# A helical minibinder against a bacterial oxalate-binding protein

The target was a bacterial oxalate-binding protein, with this sequence: MIVRDAAAVAAQPVAEADGVAVRWLIGDTEGAPNFHMRLFELQPGAATPWHQHPWEHEVFVLDGEGVVRSEQGEYPLKAGTVVFVPPNEWHQFRAHPEKPLKFLCLIPARNACLTLLSPTSAATTVQHTTND

The starting binder had this sequence: DERDELYRQIREQLRSYLEYYERYLERKRDNNGDGSSAAKEEIVAEKRRAFQELLELLENSDDEEALDMAIEMLMQLV

Computed backbone of the complex, before any changes:
Amino acid sequence: MIVRDAAAVAAQPVAEADGVAVRWLIGDTEGAPNFHMRLFELQPGAATPWHQHPWEHEVFVLDGEGVVRSEQGEYPLKAGTVVFVPPNEWHQFRAHPEKPLKFLCLIPARNACLTLLSPTSAATTVQHTTND
Amino acid sequence: DERDELYRQIREQLRSYLEYYERYLERKRDNNGDGSSAAKEEIVAEKRRAFQELLELLENSDDEEALDMAIEMLMQLV
């Protein structure tokens, strides 16, 4: 069992995203086999890349304000907001111009991600496209 | 073939990030004149070179080590 303060895990700057830092709170080092937990800290006005990938995000906003952008629109973020970003959906997180944004972001572990890339995962993706 | 589809998806993701990194480096070159943010540009340039090398390996063979590294690096992004 591992119990520690999140601040004890060093923040690492994301070089290609100015003003964005990540703490890898629980991952391979901790022996997490199914999903990994990261803490993102965005300085005021900072944004993650506008991108997509074949794994989902599960997000819980801890503090601050901002938006999450998708192809369908932008949605406000505040402490307590939860976000599900489906596989292959274009997204970007952006902090408010004058306030930081701090959120937890869960992703699958590498082996669980390999399962999501299988044809079985493609069938699940079809369900989501019929709702939009 | 499930394995072929996995390699295809990862190659597509690598191409997408290579394009993103190339645009990032072009913006920095055009805006700086003389490269005042050289340390960040070098880190991004190293990532671009690594992704390009991985893509070349994955286009030419079923290299499982290259696939594993590509997934690990891609999952370190947002």
């Amino acid at each position: 069992m591992i119990v520690r303060d999140a601040a004890a895990v060093a923040a690492q700057p994301v070089a290609e995203a100015d003003g964005v830092a990540v703490r890898w709170l629980i991952g391979d080092t901790e022996g997490a086999p199914n999903f990994h937990m990261r803490l993102f800290e965005l300085q005021p006005g900072a944004a993650t890349p506008w991108h997509q990938h074949p794994w989902e995000h599960e997000v819980f906003v801890l503090d601050g304000e901002g938006v999450v952008r998708s192809e369908q629109g932008e949605y406000p973020l505040k402490a307590g907001t939860v976000v599900f970003v489906p596989p292959n959906e274009w997204h970007q997180f952006r902090a408010h111009p004058e306030k930081p944004l701090k959120f937890l972001c869960l992703i699958p572990a590498r082996n669980a991600c390999l399962t999501l890339l299988s044809p079985t995962s493609a069938a699940t993706t079809v369900q989501h496209t019929t709702n939009d | 073939d499930e394995r072929d589809e996995l390699y295809r998806q990862i190659r597509e993701q690598l191409r997408s990030y290579l394009e993103y990194y190339e645009r990032y480096l072009e913006r920095k070159r055009d805006n700086n004149g003389d490269g005042s943010s050289a340390a960040k540009e070098e880190i991004v340039a190293e990532k671009r070179r690594a992704f390009q090398e991985l893509l070349e390996l994955l286009e030419n063979s079923d290299d499982e080590e290259a696939l594993d590294m590509a997934i690990e690096m891609l999952m370190q992004l947002v």

All structures and all changes in binding described here came from prediction, and none was measured.

## The first helix and the target loops

The first mutant, Y17W/Y21F in helix 1 of the binder, was superior to the starting design by the score and became the baseline. The start had not docked convincingly, so there were no earlier contacts to compare. In the mutant, W17 lay against target E16, P49 and H51, while F21 only grazed E16. A broad indole ring suits proline and histidine surfaces and may have helped settle the binder, although the two replacements were not tested separately.

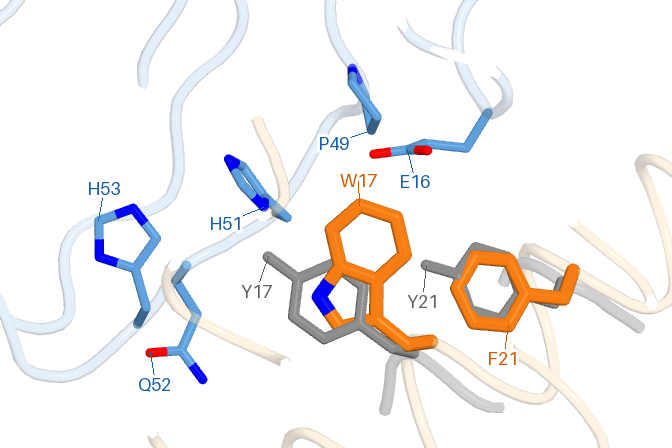
Binder replacements Y17W/Y21F near target E16, P49 and H51, with old side chains in gray, new ones in orange and target residues in blue. In every panel, a dashed line is a polar contact in that particular model; the text counts only contacts that most of the models share.

R3Y, near the beginning of helix 1, left the score about level, and the baseline stood. The arginine had only brushed target P119, and the tyrosine made no lasting contact, so there was apparently little to lose.

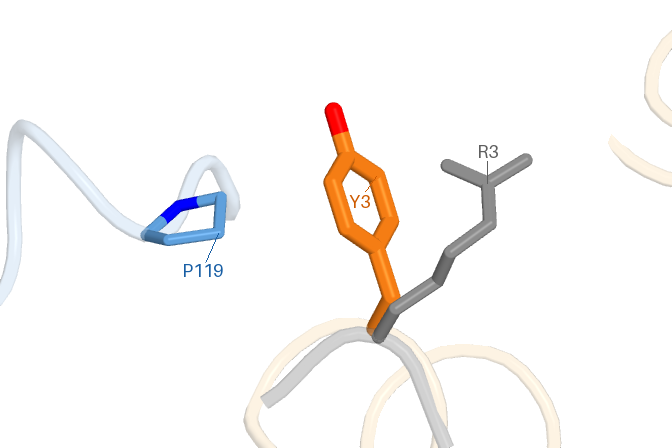
Binder replacement R3Y near target P119.

V44Y, in helix 2, was inferior by the score and was dropped. The valine had rested on target A15 and E16, whereas the tyrosine mutant had no reliable docking arrangement. A large, rigid ring may have been too much to accommodate against this loop.

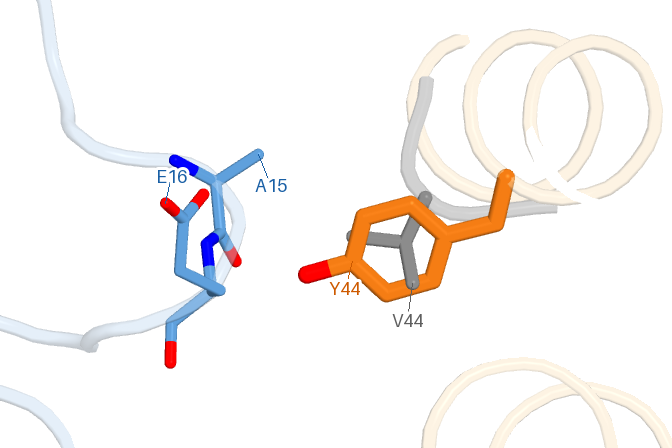
Binder replacement V44Y beside target A15 and E16.

## The third helix and the ends of the binder

The double mutant Y20I/M75Y scored about the same as the baseline and was not kept. In helix 1, isoleucine retained the tyrosine's contact with target P49 but gave up both its packing on E16 and its hydrogen bond to the E16 backbone. In helix 3, M75 had touched target W55, R110 and C113. Y75 left W55, spread onto W24, H36, I107 and A109, and hydrogen-bonded to H36 and the backbones of P108 and R110. Gains at one site may have offset losses at the other, but contacts also shifted elsewhere.

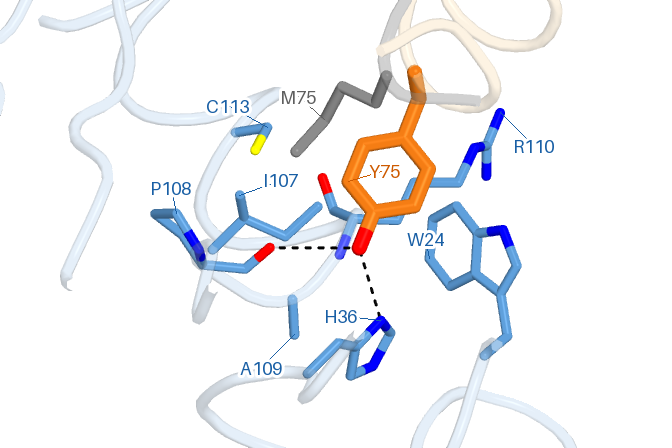
Binder replacement M75Y among target W24, H36, I107, P108, R110 and C113.

With L6M in helix 1, the score hardly moved, and leucine stayed. Methionine preserved the packing on target L117 and also reached S118. Exchanging one medium-sized aliphatic side chain for another seemed to leave the main hydrophobic contact much as it was.

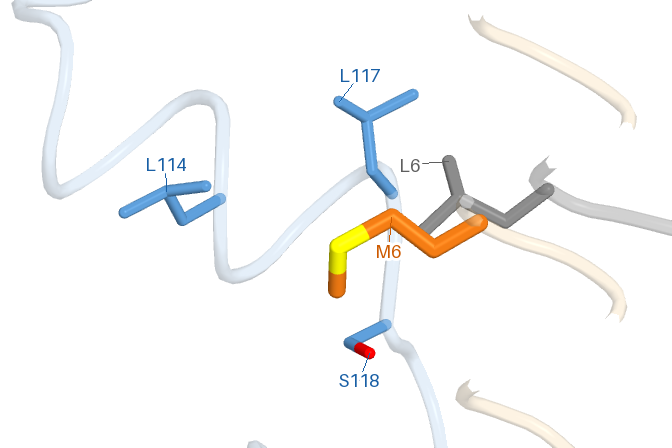
Binder replacement L6M near target L117 and S118.

E72A, in helix 3, was likewise neutral by the score and was set aside. The glutamate had leaned on target R110 without forming a salt bridge in this baseline, and alanine still touched that arginine. The acidic group therefore appeared dispensable.

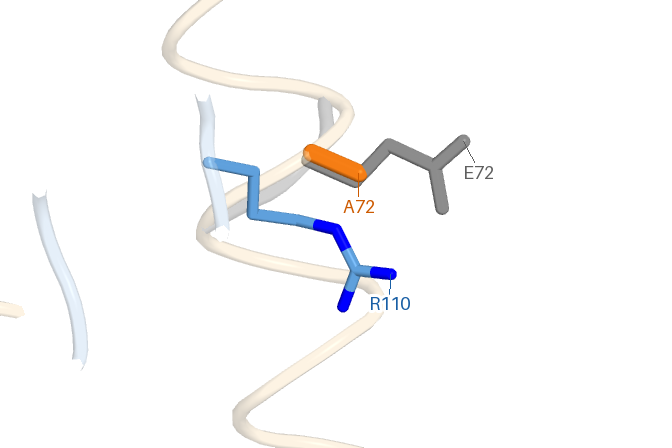
Binder replacement E72A beside target R110.

Replacing the binder's C-terminal residue, in V78N, gave a mutant that was inferior by the score and was discarded. The valine had nestled among target V14, F40, T48 and P49; with asparagine, the complex could no longer be modelled with confidence. An amide needs hydrogen-bond partners to repay the loss of its surrounding water, and this largely nonpolar site probably offered too few.

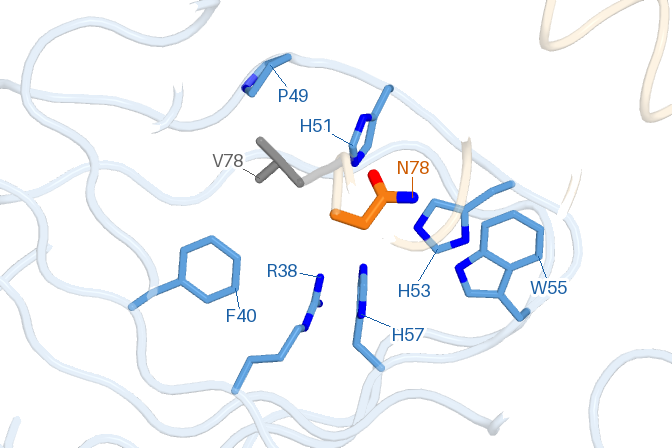
Binder replacement V78N near target R38, F40 and P49.

## The binding face of helix 1

R3F made no appreciable difference to the score and was not adopted. Like tyrosine before it, phenylalanine lost the arginine's faint contact with target P119 and found no stable substitute. This position seemed to lie outside the useful interface.

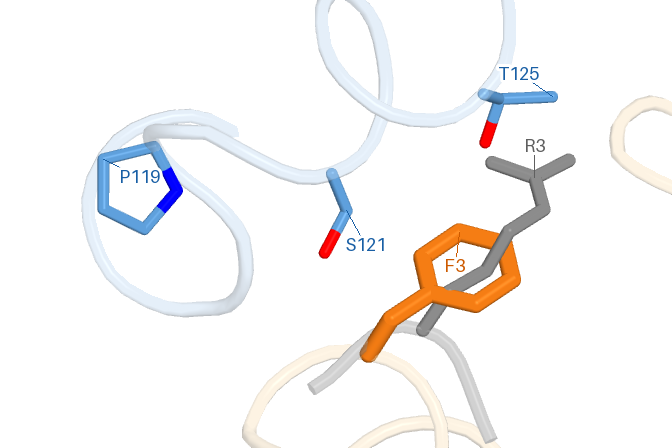
Binder replacement R3F near target P119, S121 and T125.

By the score, S16Y in the middle of helix 1 was superior, and it became the baseline. The short serine had scarcely reached target W90. Tyrosine packed against both W90 and H51 and hydrogen-bonded to the backbone of W50. The likely advantage was that one side chain supplied an aromatic surface for the target's rings together with a polar group for its main chain. Smaller gains and losses of contact followed elsewhere.

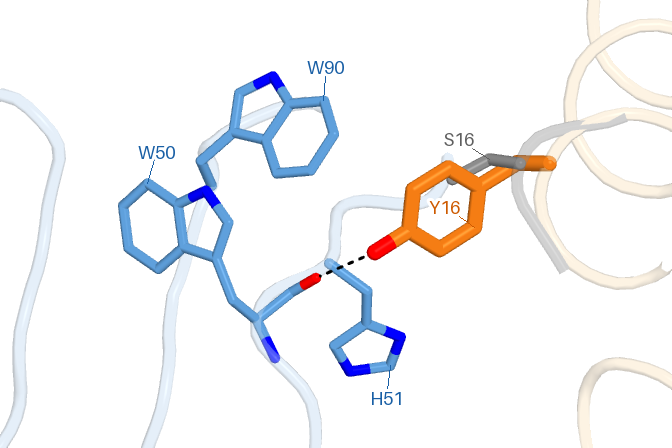
Binder replacement S16Y beside target W50, H51 and W90.

One helical turn earlier, Q13A proved inferior by the score, so glutamine was retained. It had hydrogen-bonded to the backbone of target Q52 while lying along H53 and P54. Alanine, too short and lacking an amide, did neither. Binder Y24 and V44 regained contact with target E16, but this evidently did not compensate.

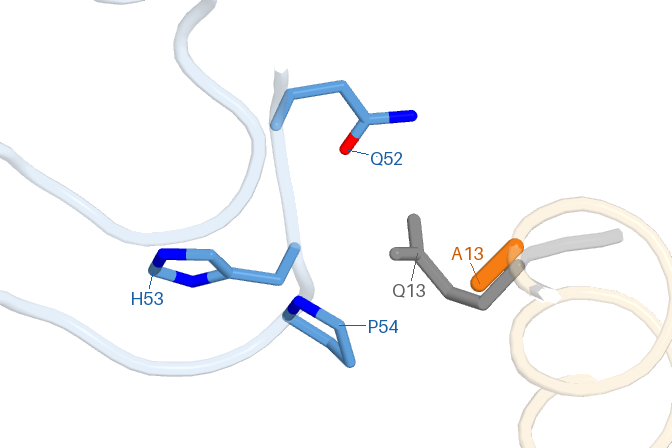
Binder replacement Q13A beside target Q52, H53 and P54.

I10V/Q13A, both in helix 1, was also inferior by the score and was rejected. The glutamine's contacts disappeared again, and shortening I10 removed a marginal touch on target P54. Since Q13A had been unfavorable alone, it could account for this result without any harm from the valine.

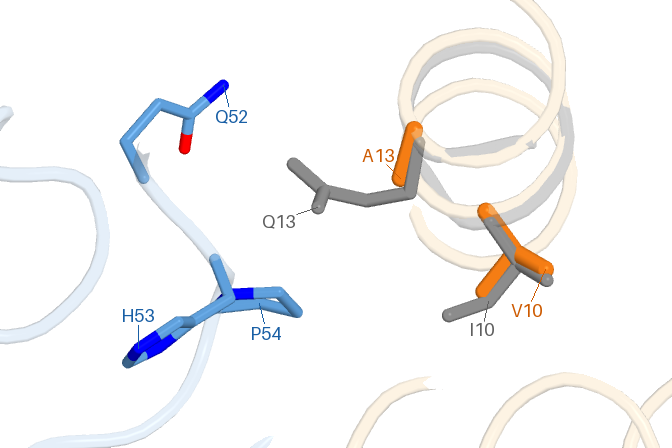
Binder replacements I10V/Q13A near target Q52, H53 and P54.

## Around target R110 and E16

The mutant I71L, in helix 3, was superior by the score and was carried forward. Isoleucine had touched only target L114, whereas leucine also reached W55, R110 and C113. The two are isomers, so shape was the probable cause: isoleucine branches next to the backbone, while leucine carries its bulk farther out. The advantage held even though binder E72 lost a salt bridge to R110, acquired with S16Y, and binder L74 lost contact with W55.

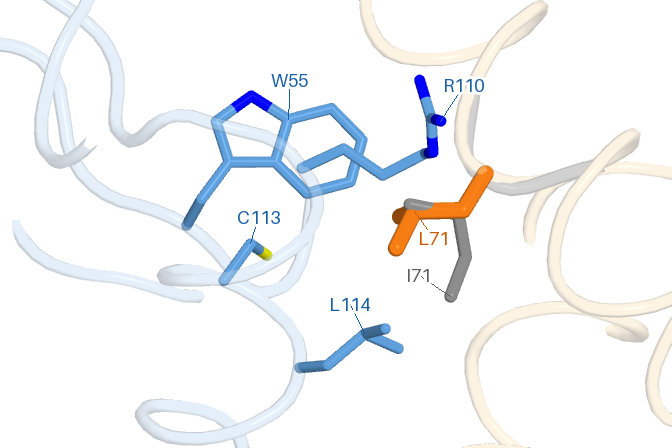
Binder replacement I71L among target W55, R110, C113 and L114.

V44L/K47A, in helix 2, came out about even by the score, leaving the baseline unchanged. Leucine covered target A15 and E16 as valine had, so position 44 could accept a modest enlargement, in contrast to tyrosine. Alanine abolished the salt bridge from K47 to target E16, while binder K40 gained hydrogen bonds to the backbones of target V14 and A17. Either the bridge contributed little or the new contacts made up for it.

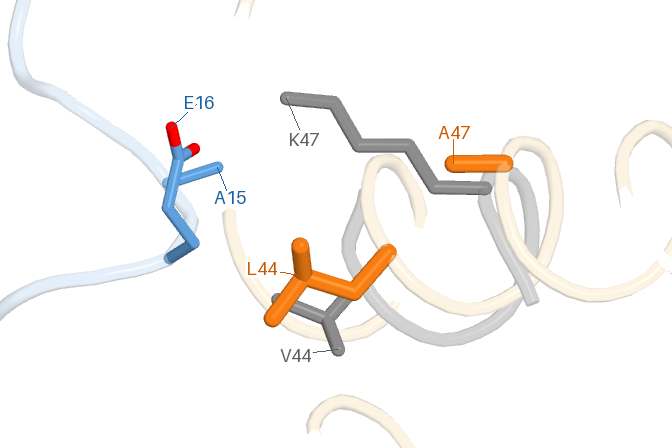
Binder replacements V44L/K47A beside target A15 and E16.

The score was essentially indifferent to D68N in helix 3, and aspartate remained. It had packed against target R110 and formed a salt bridge with it; the neutral asparagine only skimmed R110 and L114. The lost contacts did not show up in the outcome, perhaps because charge pairs near solvent often yield little net energy.

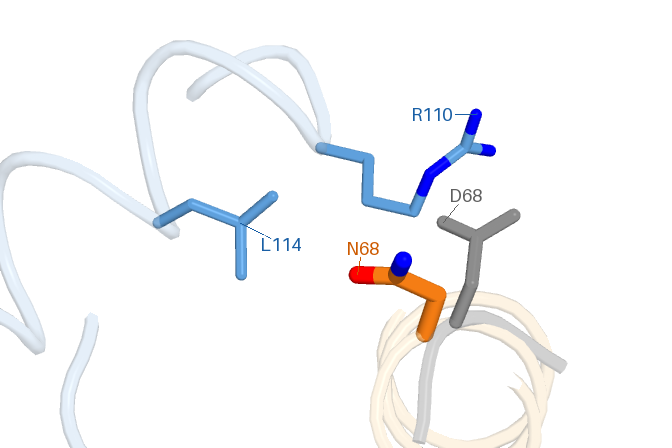
Binder replacement D68N near target R110 and L114.

L71M matched the baseline by the score and was not taken further. Methionine touched the same target residues as leucine: W55, R110, C113 and L114. Both side chains are hydrophobic and unbranched at the first carbon, which supported the idea that reach into this patch was what isoleucine had lacked.

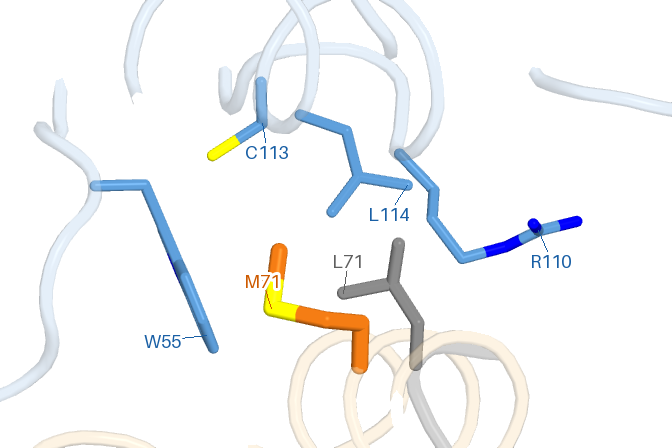
Binder replacement L71M among target W55, R110, C113 and L114.

## Helix 1 from the acidic loop to P119

W17A/K28D, both in helix 1, was far inferior by the score and was abandoned. Alanine lost the tryptophan's packing on target P49 and H51. At position 28, a lysine that had formed a salt bridge with target D18 gave way to an aspartate, placing two negative charges close together. Binder K40, M75 and L77 also lost contacts. Both the missing ring and the repulsion were plausible causes, and their shares could not be separated.

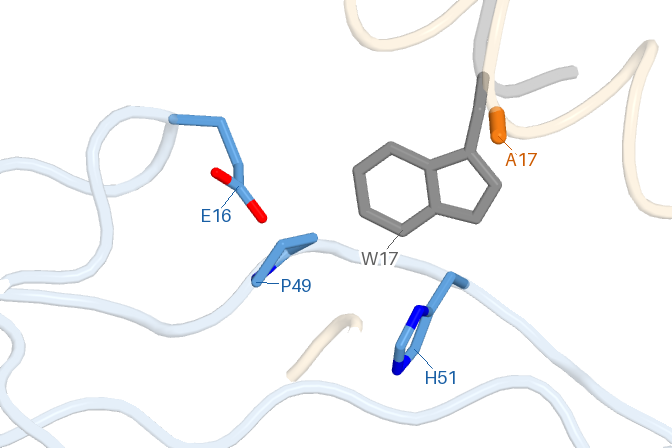
Binder replacement W17A near target E16, P49 and H51.

Y24R, also in helix 1, gave a mutant superior by the score, which took over as the baseline. The tyrosine had hydrogen-bonded to the backbone of target A15 and packed on E16. Arginine preserved both interactions and added a salt bridge to D18, while binder V78 gained a backbone hydrogen bond with target E16. A long, positively charged hydrogen-bond donor probably suited this acidic loop better than a neutral ring did.

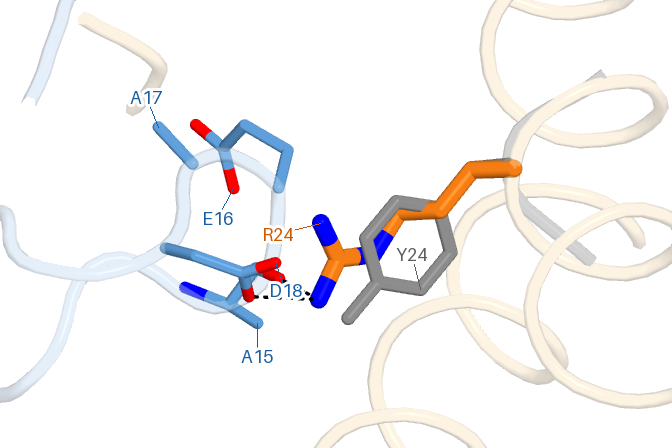
Binder replacement Y24R beside target A15, E16, A17 and D18.

At the N-terminal end of helix 1, E2R/L6F was superior by the score and was kept. E2 had made only glancing contact with target L117 and P119, whereas arginine settled against P119 without forming a salt bridge. Phenylalanine maintained the leucine's contact with target L117 and extended to P54, which methionine had not reached. Fuller coverage of these nonpolar residues was a reasonable explanation, but neither replacement was tested alone.

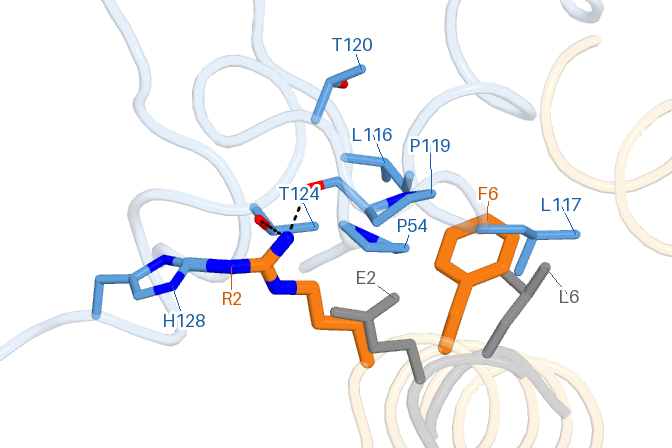
Binder replacements E2R/L6F near target P54, L117 and P119.

## The assembled interface

This last baseline was the best design overall. It carried E2R/L6F/S16Y/Y17W/Y21F/Y24R/I71L, was far superior to the start by the score, and had a confidently predicted interface.

Its sequence was: DRRDEFYRQIREQLRYWLEYFERRLERKRDNNGDGSSAAKEEIVAEKRRAFQELLELLENSDDEEALDMALEMLMQLV

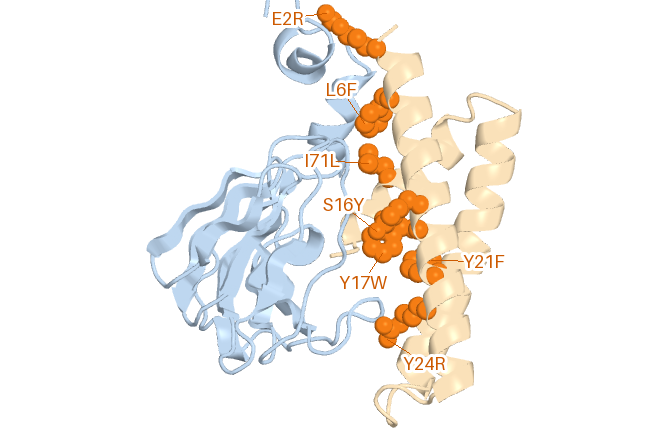
The whole final complex, with the target in pale blue, the binder in pale orange and side chains that differ from the start as orange spheres.

The predictions favored a helix laid along target P49 to P54, with aromatic rings and hydrogen bonds to the target's backbone. Binder Y16 provided both, and Q13 provided a polar side chain long enough to reach Q52. W17 covered target P49 and H51, and R2 and F6 extended the surface to P119 and L117, though the evidence for these three came only from double mutants.

Nonpolar side chains were preferred at two further sites. Leucine or methionine at binder position 71 suited the patch around target W55, C113 and L114, and valine at position 78 suited the site lined by target V14, F40 and P49. Near the acidic loop, the predictions favored positive charge facing target D18, most clearly from binder R24 and probably from K28, with valine or leucine at position 44 against target A15.

Binder position 3 was tolerant, and the charges at 47, 68 and 72 could each be removed in the mutants tested with little change in predicted binding. The replacements to avoid were alanine at 13, tyrosine at 44, asparagine at 78, and the loss of the ring at 17 combined with an acid at 28.